Minibinder mutations against a Bacteroidota PIN domain nuclease

The binder covers a patch of helices, loops and strand on a PIN domain nuclease from a Bacteroidota toxin-antitoxin system, where hydrophobic side chains lie among polar and charged ones. It is a 91-residue minibinder that meets this surface with its second helix. Every structure here, and every gain, loss or tie, is computed rather than measured.

Target sequence: MNLLLDTHIIIWFITNDDKLSKKIKDLIEDSKNKCFVSIASYWELSIKYTLGRLNLNSTIEEIFSIIEKSGFDILPITLNHIIQLSKLEHSHNDPFDRLMISQSIIEKLYMVSNDNYFPAYKIQLINK

Starting binder: NEVVERFLRQLPEIRTRDARNRFMRILYSAKQRRITAADERARELIRRRGGEGEEEGIRRELEREKARIRAIFDELAALAERALEEAEAEQ

Modelled complex:
């Protein structure tokens, strides 16, 4: 499977957080799967870091280096991803979530997230 | 040790970027599990024997152990990067 990990899933994986279920951890560690991280997640992390809402003992550069070295592929934003945003049937407040949903649709990825809004979208969702 | 030997045996299988990425996800997860286990052992030791002076000593030893864990896993990660570079150069 080709997986797209949301920002919380990435942070929980690199910090070994108990909020990450065994099911999802096993999927990320499965050698048959390819794992993507959106460049939008890096942007979201930068914002949270600047606002003092990212409770890690590391600088933002260290966090980005850890994510890069953890064996994930960066998924860039394309014009087609942005066009897809205008076609989403539902609207919720998180622009990063909406962009990642659009990317999962265009790139035909399995979206990995525990977010309560994601089930409302017609996507391939892996959660809890 | 046995964990290190397991990863060393996997290095010849790193022939593509995808293989390197799979190796790195497993390696990083194993590193974080060992860091978490060290934290848990230190917390238990503080709970059982903690006086103010003893707690400081336990935390200092915890940080030394974590540094040793990071150094080992960073070296394995560097070997994986070299394995990929060598495999790409052979093409």
């Amino acid at each position: 499977m080709n997986l797209l990990l949301d920002t919380h899933i990435i942070i929980w994986f690199i910090t070994n957080d108990d909020k990450l279920s065994k099911k999802i951890k096993d999927l990320i560690e499965d050698s048959k799967n390819k794992c993507f991280v959106s460049i939008a997640s890096y942007w979201e992390l930068s914002i949270k870091y600047t606002l003092g809402r990212l409770n890690l003992n590391s600088t933002i550069e260290e966090i980005f280096s850890i994510i890069e070295k953890s064996g994930f592929d960066i998924l860039p934003i394309t014009l087609n991803h942005i066009i897809q945003l205008s076609k989403l049937e539902h609207s919720h407040n998180d622009p990063f979530d909406r962009l990642m949903i659009s990317q999962s649709i265009i790139e035909k990825l399995y979206m990995v997230s525990n977010d309560n809004y994601f089930p409302a979208y017609k996507i391939q969702l892996i959660n809890k | 040790n046995e964990v290190v030997e397991r990863f060393l045996r996997q290095l010849p299988e790193i022939r593509t970027r995808d293989a390197r990425n799979r190796f790195m996800r497993i390696l990083y997860s194993a590193k974080q599990r060992r860091i978490t286990a060290a934290d848990e052992r230190a917390r238990e030791l503080i709970r059982r024997r903690g006086g103010e002076g003893e707690e400081e000593g336990i935390r200092r030893e915890l940080e030394r152990e974590k540094a040793r864990i990071r150094a080992i896993f960073d070296e394995l990660a560097a070997l994986a990067e070299r394995a990929l570079e060598e495999a790409e150069a052979e093409q």

Each design is made from, and compared with, the best one so far, called the template. Mutations are always in the binder, and target residues are marked as such.

Design 1. T36→V + R70→W changes a threonine that hydrogen-bonds to target N16 and a third-helix arginine with no steady target contact. Versus the template, the pair is predicted to bind worse, and it yields no reliable pose. Valine cannot make the hydrogen bond, but either mutation could be responsible.

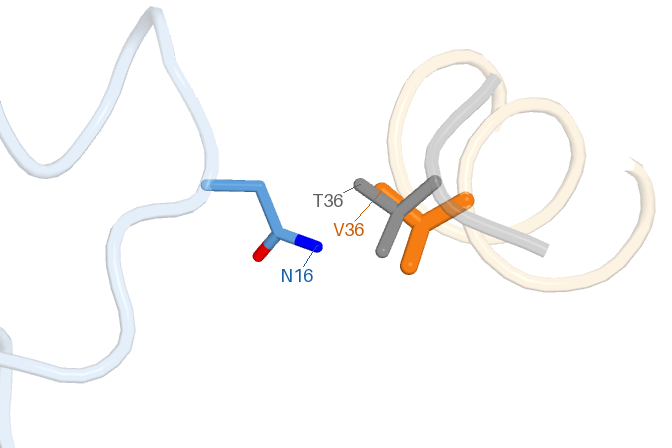
T36→V beside target N16, with the old side chain gray, the new one orange and target residues blue. Throughout, dashed lines are the polar contacts of just the one model drawn; some don't hold up in repeat predictions, and the text doesn't count them.

Design 2. R17→Q + R22→K alters a salt bridge partner of target D73 and an arginine that lies against target S31, bonding to its backbone. Adding these mutations should make binding no different. K22 keeps both interactions, while Q17 loses the bridge, which therefore seems dispensable. The template stays.

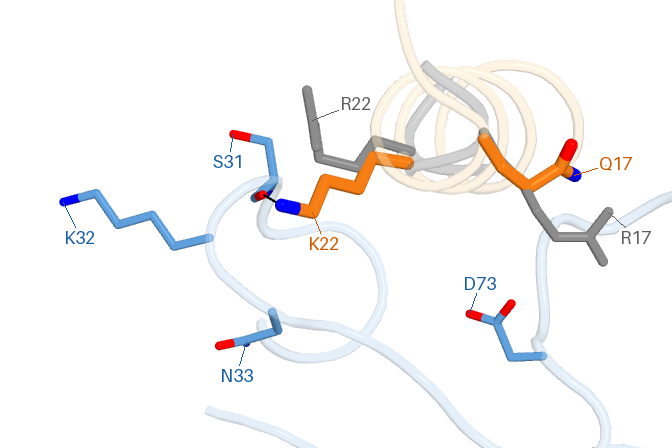
R22→K and R17→Q with target S31, K32, N33 and D73.

Design 3. M24→Y replaces a methionine that grazes target K69, S70 and G71. This variant is expected to bind less tightly than the template. Its placement is uncertain, but a bulky ring may fit poorly where a flexible chain sat.

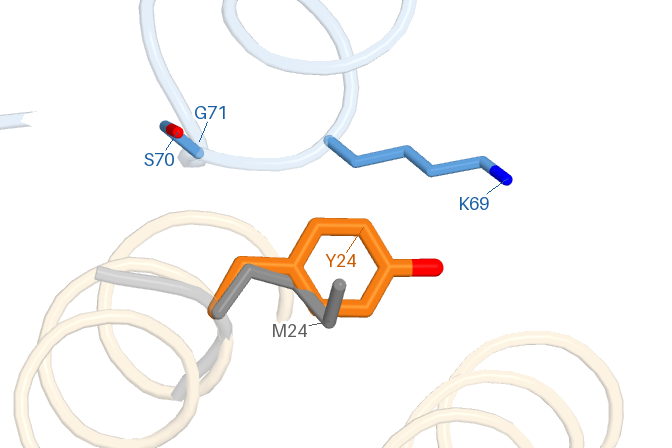
M24→Y with target K69, S70 and G71.

Design 4. A19→D puts a charge at a second-helix position with no lasting target contact. Modelled engagement of the target is about unchanged, and the mutation is not kept. The aspartate finds no partner either, which probably explains the tie.

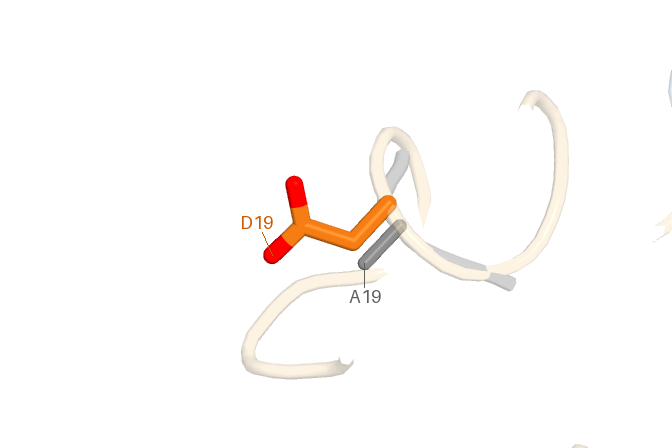
A19→D, with no target residue near enough to draw.

Design 5. M24→H returns to the methionine at the edge of target K69, S70 and G71. Versus the template, this variant is predicted to be the weaker binder. No dependable pose emerges. Histidine is smaller and more polar than tyrosine, so the shared problem may be the rigid ring.

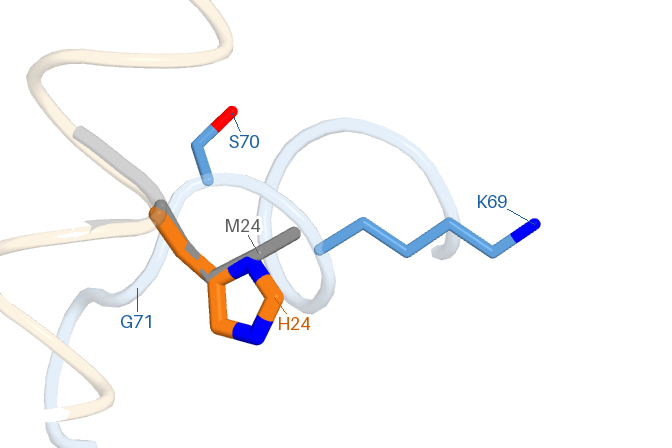
M24→H with target K69, S70 and G71.

Design 6. N21→R + R33→Y changes an asparagine that rests on target G71 and hydrogen-bonds to target D73, and an arginine that pairs with target E29 near the like charge of target K25. The combination is a predicted loss for binding. Without a trustworthy pose, the cost cannot be assigned to either mutation.

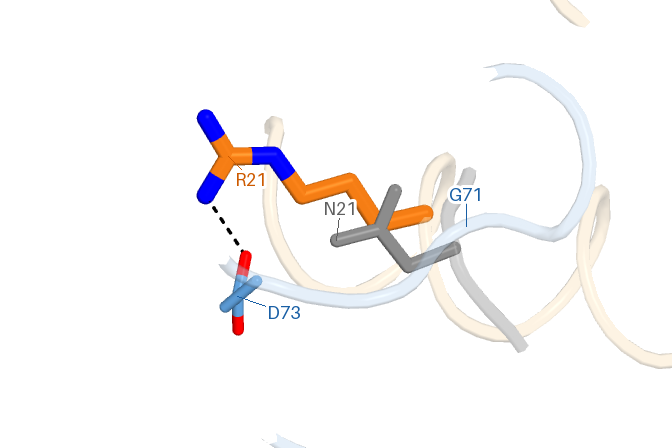
N21→R with target G71 and D73.

Design 7. S29→A + R33→Q + R70→W alters a serine that touches target F13 and hydrogen-bonds to target E29, the arginine paired with that same glutamate, and the noncontacting R70. Versus the template, the set is computed to bind worse, with no settled pose. R70→W has now appeared in two losing designs, though never alone.

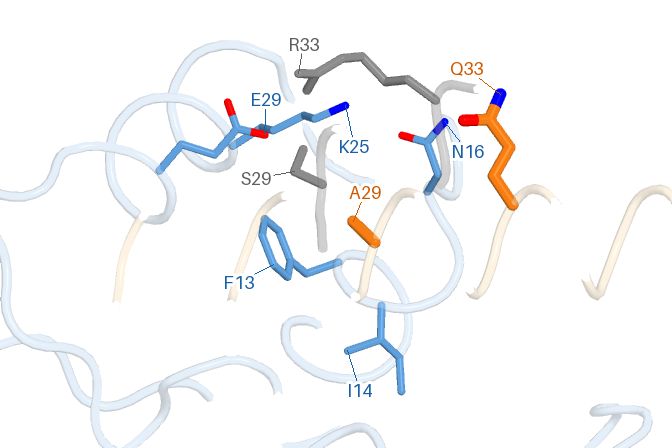
S29→A and R33→Q with target F13, I14, N16, K25 and E29.

Design 8. R22→A + S29→A + R33→Q changes the arginine bonded to the backbone of target S31 and both partners of target E29. Adding these mutations should make binding tighter, and this design becomes the template. A22 still touches target S31, A29 rests on target F13, and Q33 hydrogen-bonds to target N16. Binder M24, R25 and Y28 gain packing against target S70, F13 and K69 respectively, while the bonds to target D73 disappear. The helix may settle better with smaller, uncharged side chains. The contrast with design 7 suggests that R70→W hurts, R22→A helps, or both.

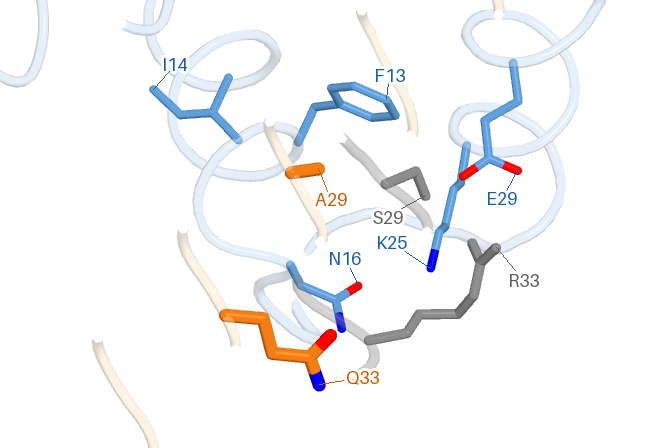
S29→A and R33→Q with target F13, I14, N16, K25 and E29.

Design 9. R17→H + R25→M pairs a position now out of contact with an arginine that packs against target F13, I28, C35, G71 and F72 and hydrogen-bonds to the backbone of target I28, N33 and G71. The variant is expected to bind far less tightly than the template and has no reliable pose. R25→M is the likelier cause, since methionine offers packing but cannot donate those bonds.

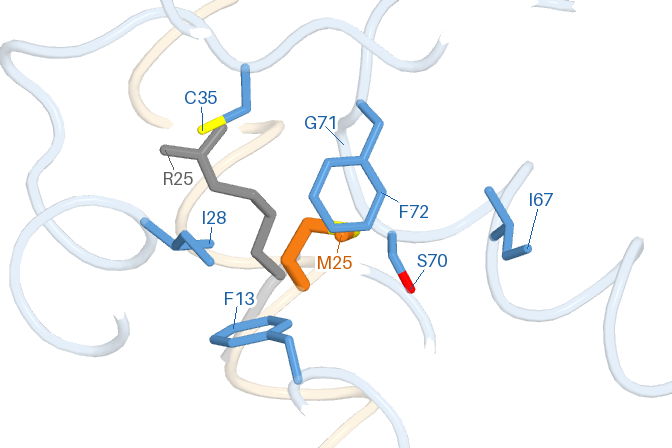
R25→M overlaid on the template's pose, with target F13, I28, C35, G71 and F72.

Design 10. R25→G + I26→M + Q32→N changes that same arginine, an isoleucine lying on target E29, and a glutamine that brushes target I14, S58 and I66. Modelled engagement falls sharply, leaving no credible pose. Glycine removes the whole arginine side chain and tends to destabilize helices, which could be enough, although the other mutations may contribute.

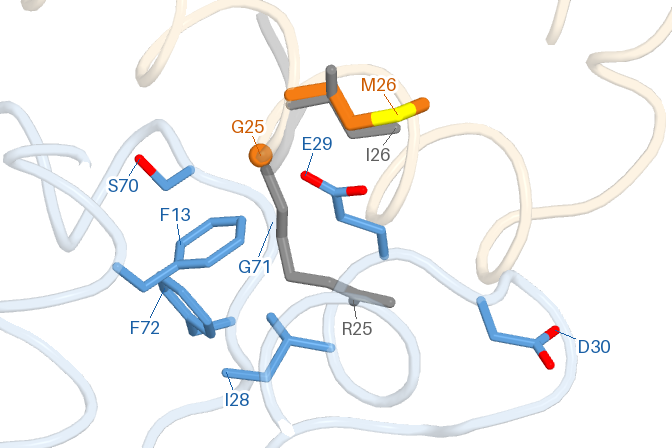
R25→G and I26→M overlaid on the template's pose, with target F13, I28, E29, G71 and F72.

Design 11. M24→A shortens the methionine, which now packs against target S70. Versus the template, this variant is predicted to be much the weaker binder, and its placement is unresolved. So modest a contact hardly explains the drop. Together with the ring substitutions, it suggests a need for both length and flexibility.

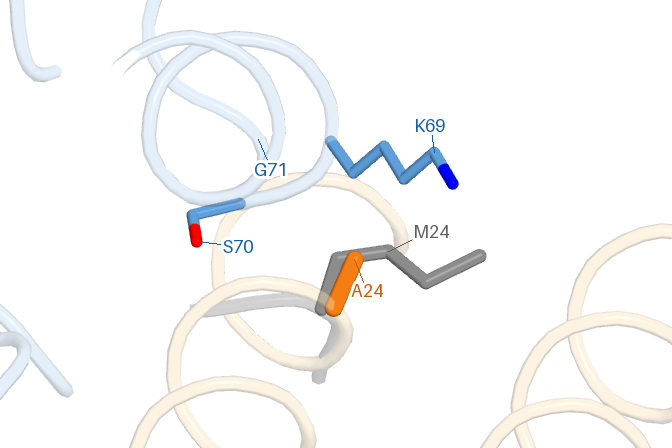
M24→A overlaid on the template's pose, with target K69, S70 and G71.

Design 12. K31→A trims a second-helix lysine that makes no steady target contact. The mutation is a predicted gain for binding and joins the template. A31 also stays clear of the target, but D74 on the binder's third helix gains a salt bridge with target K69. The benefit is probably indirect, perhaps through helix stability or positioning.

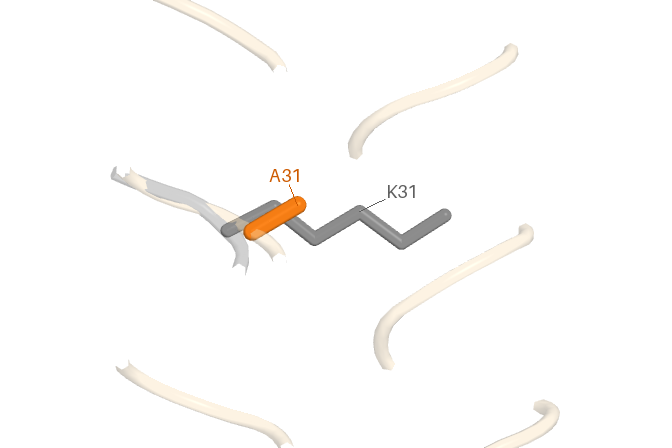
K31→A, with no target residue near enough to draw.

Design 13. M24→A + A29→S changes the methionine on target S70 and an alanine that packs against target F13 and I14, its backbone bonded to target N16. Versus the template, the pair is computed to bind far worse, with no dependable pose. M24→A alone was similarly costly, so this says little about serine.

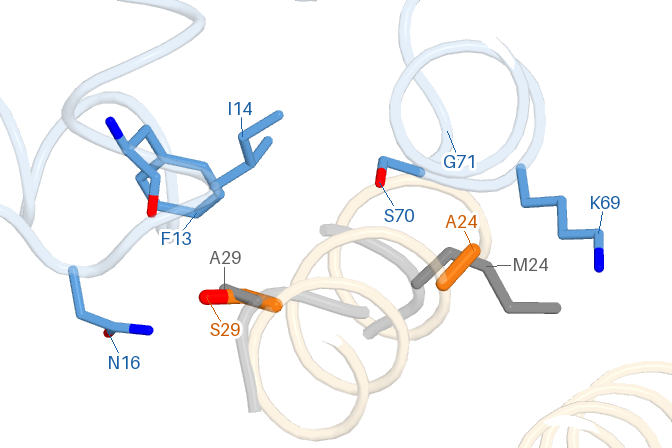
A29→S and M24→A overlaid on the template's pose, with target F13, I14, N16 and S70.

Design 14. D18→T + A29→Q replaces a salt bridge partner of target K34 and the alanine on target F13 and I14. Adding both should leave binding about the same, so the template stays. T18 lies against target K32 and N33, while Q29 touches target F13 and N16 and bonds to the F13 backbone. The new contacts may simply offset the old.

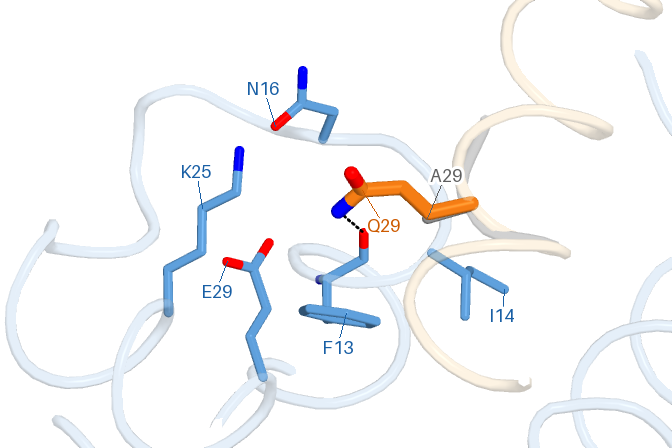
A29→Q with target F13, I14, N16, K25 and E29.

Design 15. T36→V comes alone this time, at a threonine that now only skims target N57. The variant is expected to bind about as tightly as the template and is not kept. Valine makes no steady contact, and there was apparently little to lose. This does not settle design 1, whose template still had the bond to target N16.

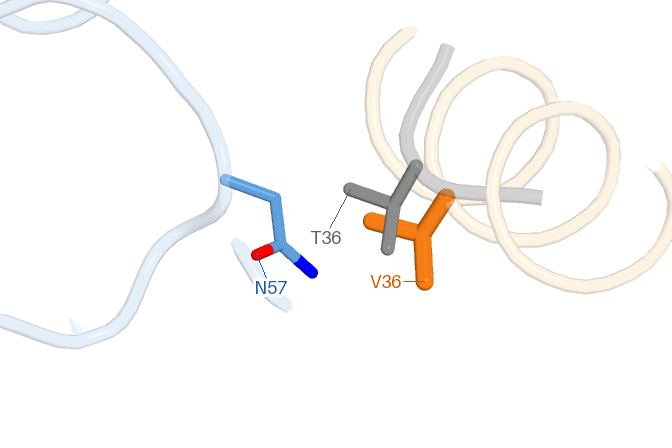
T36→V with target N57.

Design 16. M24→K + D39→N changes the methionine on target S70 and an aspartate that lightly touches target N57. Modelled engagement strengthens, and both mutations enter the template. N39 packs against target N57 and hydrogen-bonds to its backbone, and binder Q32 gains packing on target I66. K24 only grazes target K69, S70 and G71, but keeps a long, flexible chain. Asparagine's ability to donate a hydrogen bond is a plausible advantage, though neither mutation is tested alone.

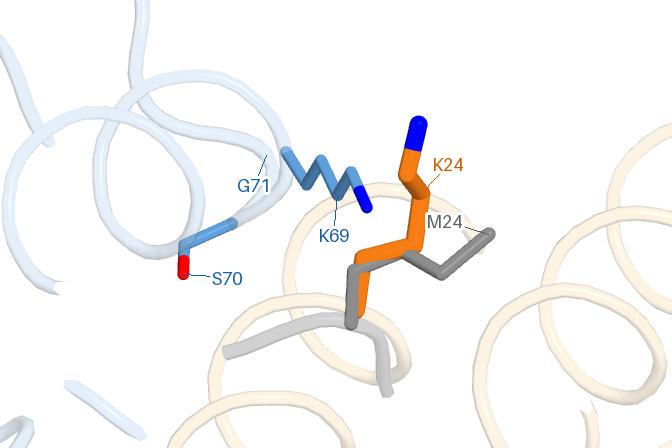
M24→K with target K69, S70 and G71.

Design 17. R25→K keeps the charge of the arginine that packs among target F13, I28, C35 and F72 and bonds to the backbone of target I28, D30, N33 and G71. Versus the template, this variant is predicted to be a far weaker binder. Lysine retains much of the packing but bonds only to target I28, and binder A29 loses target F13. The site apparently needs arginine's broad guanidinium group, which can reach several backbone carbonyls at once.

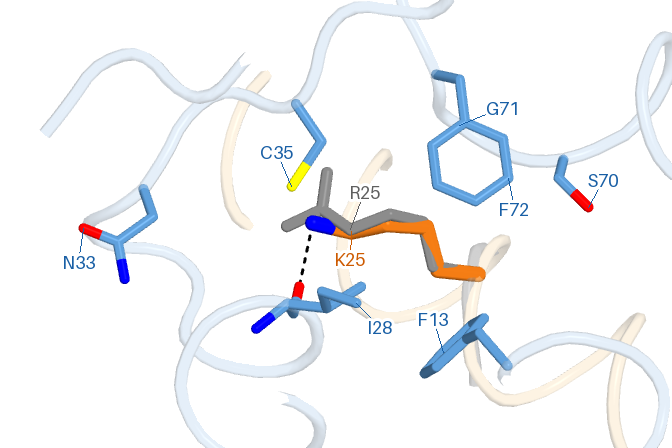
R25→K with target F13, I28, N33, C35, G71 and F72.

Design 18. Y28→L replaces a tyrosine lying across target I66, K69 and S70. The mutation is a large predicted loss for binding and gives no reliable pose. Leucine is hydrophobic too, but probably lacks the reach and flat face to cover this stretch.

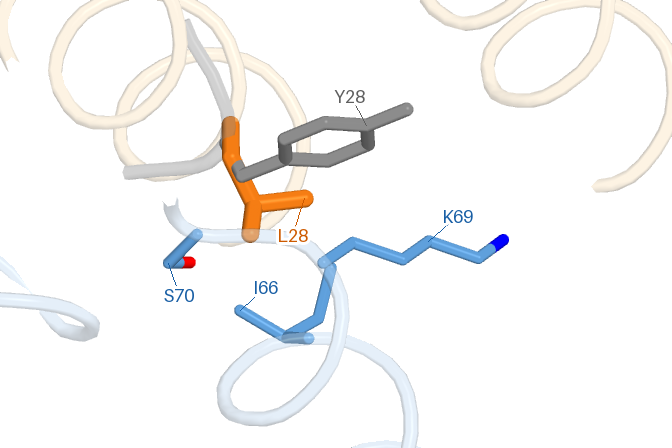
Y28→L overlaid on the template's pose, with target I66, K69 and S70.

Design 19. D18→G + Q32→F changes the aspartate paired with target K34 and a glutamine that touches target I14 and I66 and hydrogen-bonds to target S58. Versus the template, the pair is computed to bind better, and both are kept. F32 packs against target I14, T15, S58, I63 and I66, while G18 merely brushes target S31. Binder Q33 shifts from target N16 to T15 and the I14 backbone, and binder T36 meets target N57. Filling an isoleucine-rich patch with an aromatic ring is the likely benefit, although the mutations are not separated.

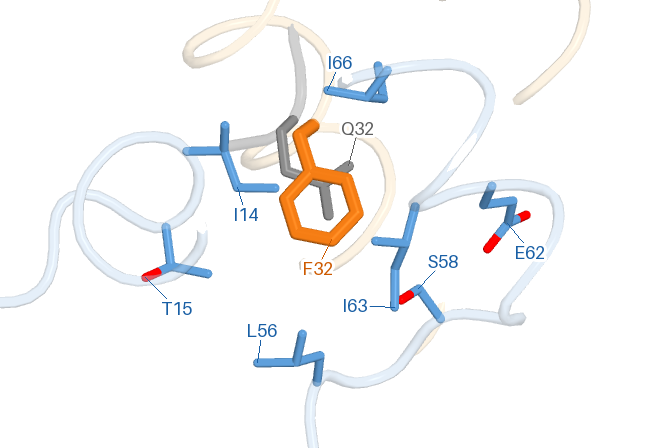
Q32→F with target I14, T15, S58, I63 and I66.

Design 19 is the best overall, with a confidently modelled interface and far better predicted binding than the start. It carries D18→G + R22→A + M24→K + S29→A + K31→A + Q32→F + R33→Q + D39→N.

Final binder: NEVVERFLRQLPEIRTRGARNAFKRILYAAAFQRITAANERARELIRRRGGEGEEEGIRRELEREKARIRAIFDELAALAERALEEAEAEQ

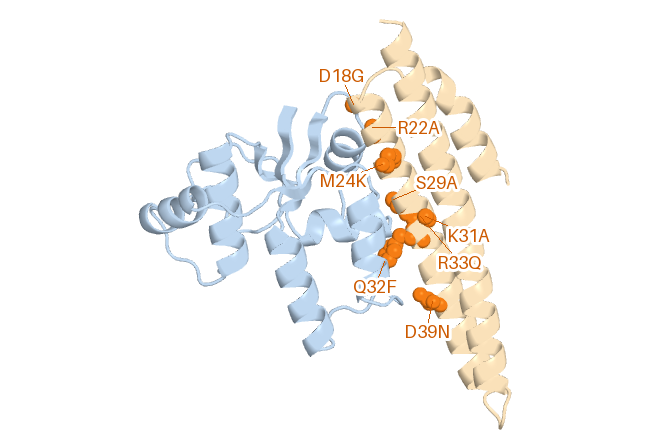
The final complex, with the target pale blue, the binder pale orange and side chains that differ from the start as orange spheres.

The predictions favor a helix anchored by arginine at binder position 25, bonded to the target backbone and packed among target F13, I28, C35 and F72. They favor tyrosine at 28, across target I66, K69 and S70, and a long, flexible side chain at 24. Alanine at 31 helps without touching the target. With less certainty, because these arrived alongside other mutations, they favor phenylalanine at 32 in the patch of target I14, I63 and I66, alanine at 22 and 29, and amides at 33 and 39 to bond to the backbone of target I14 and N57.

At the rim, the final model pairs binder K66 and D74 with target E62 and K69, while the original salt bridges to target E29, K34 and D73 appear expendable. The predictions argue against replacing R25, even with lysine, against leucine at 28, against alanine or rings at 24 and, tentatively, against tryptophan at 70.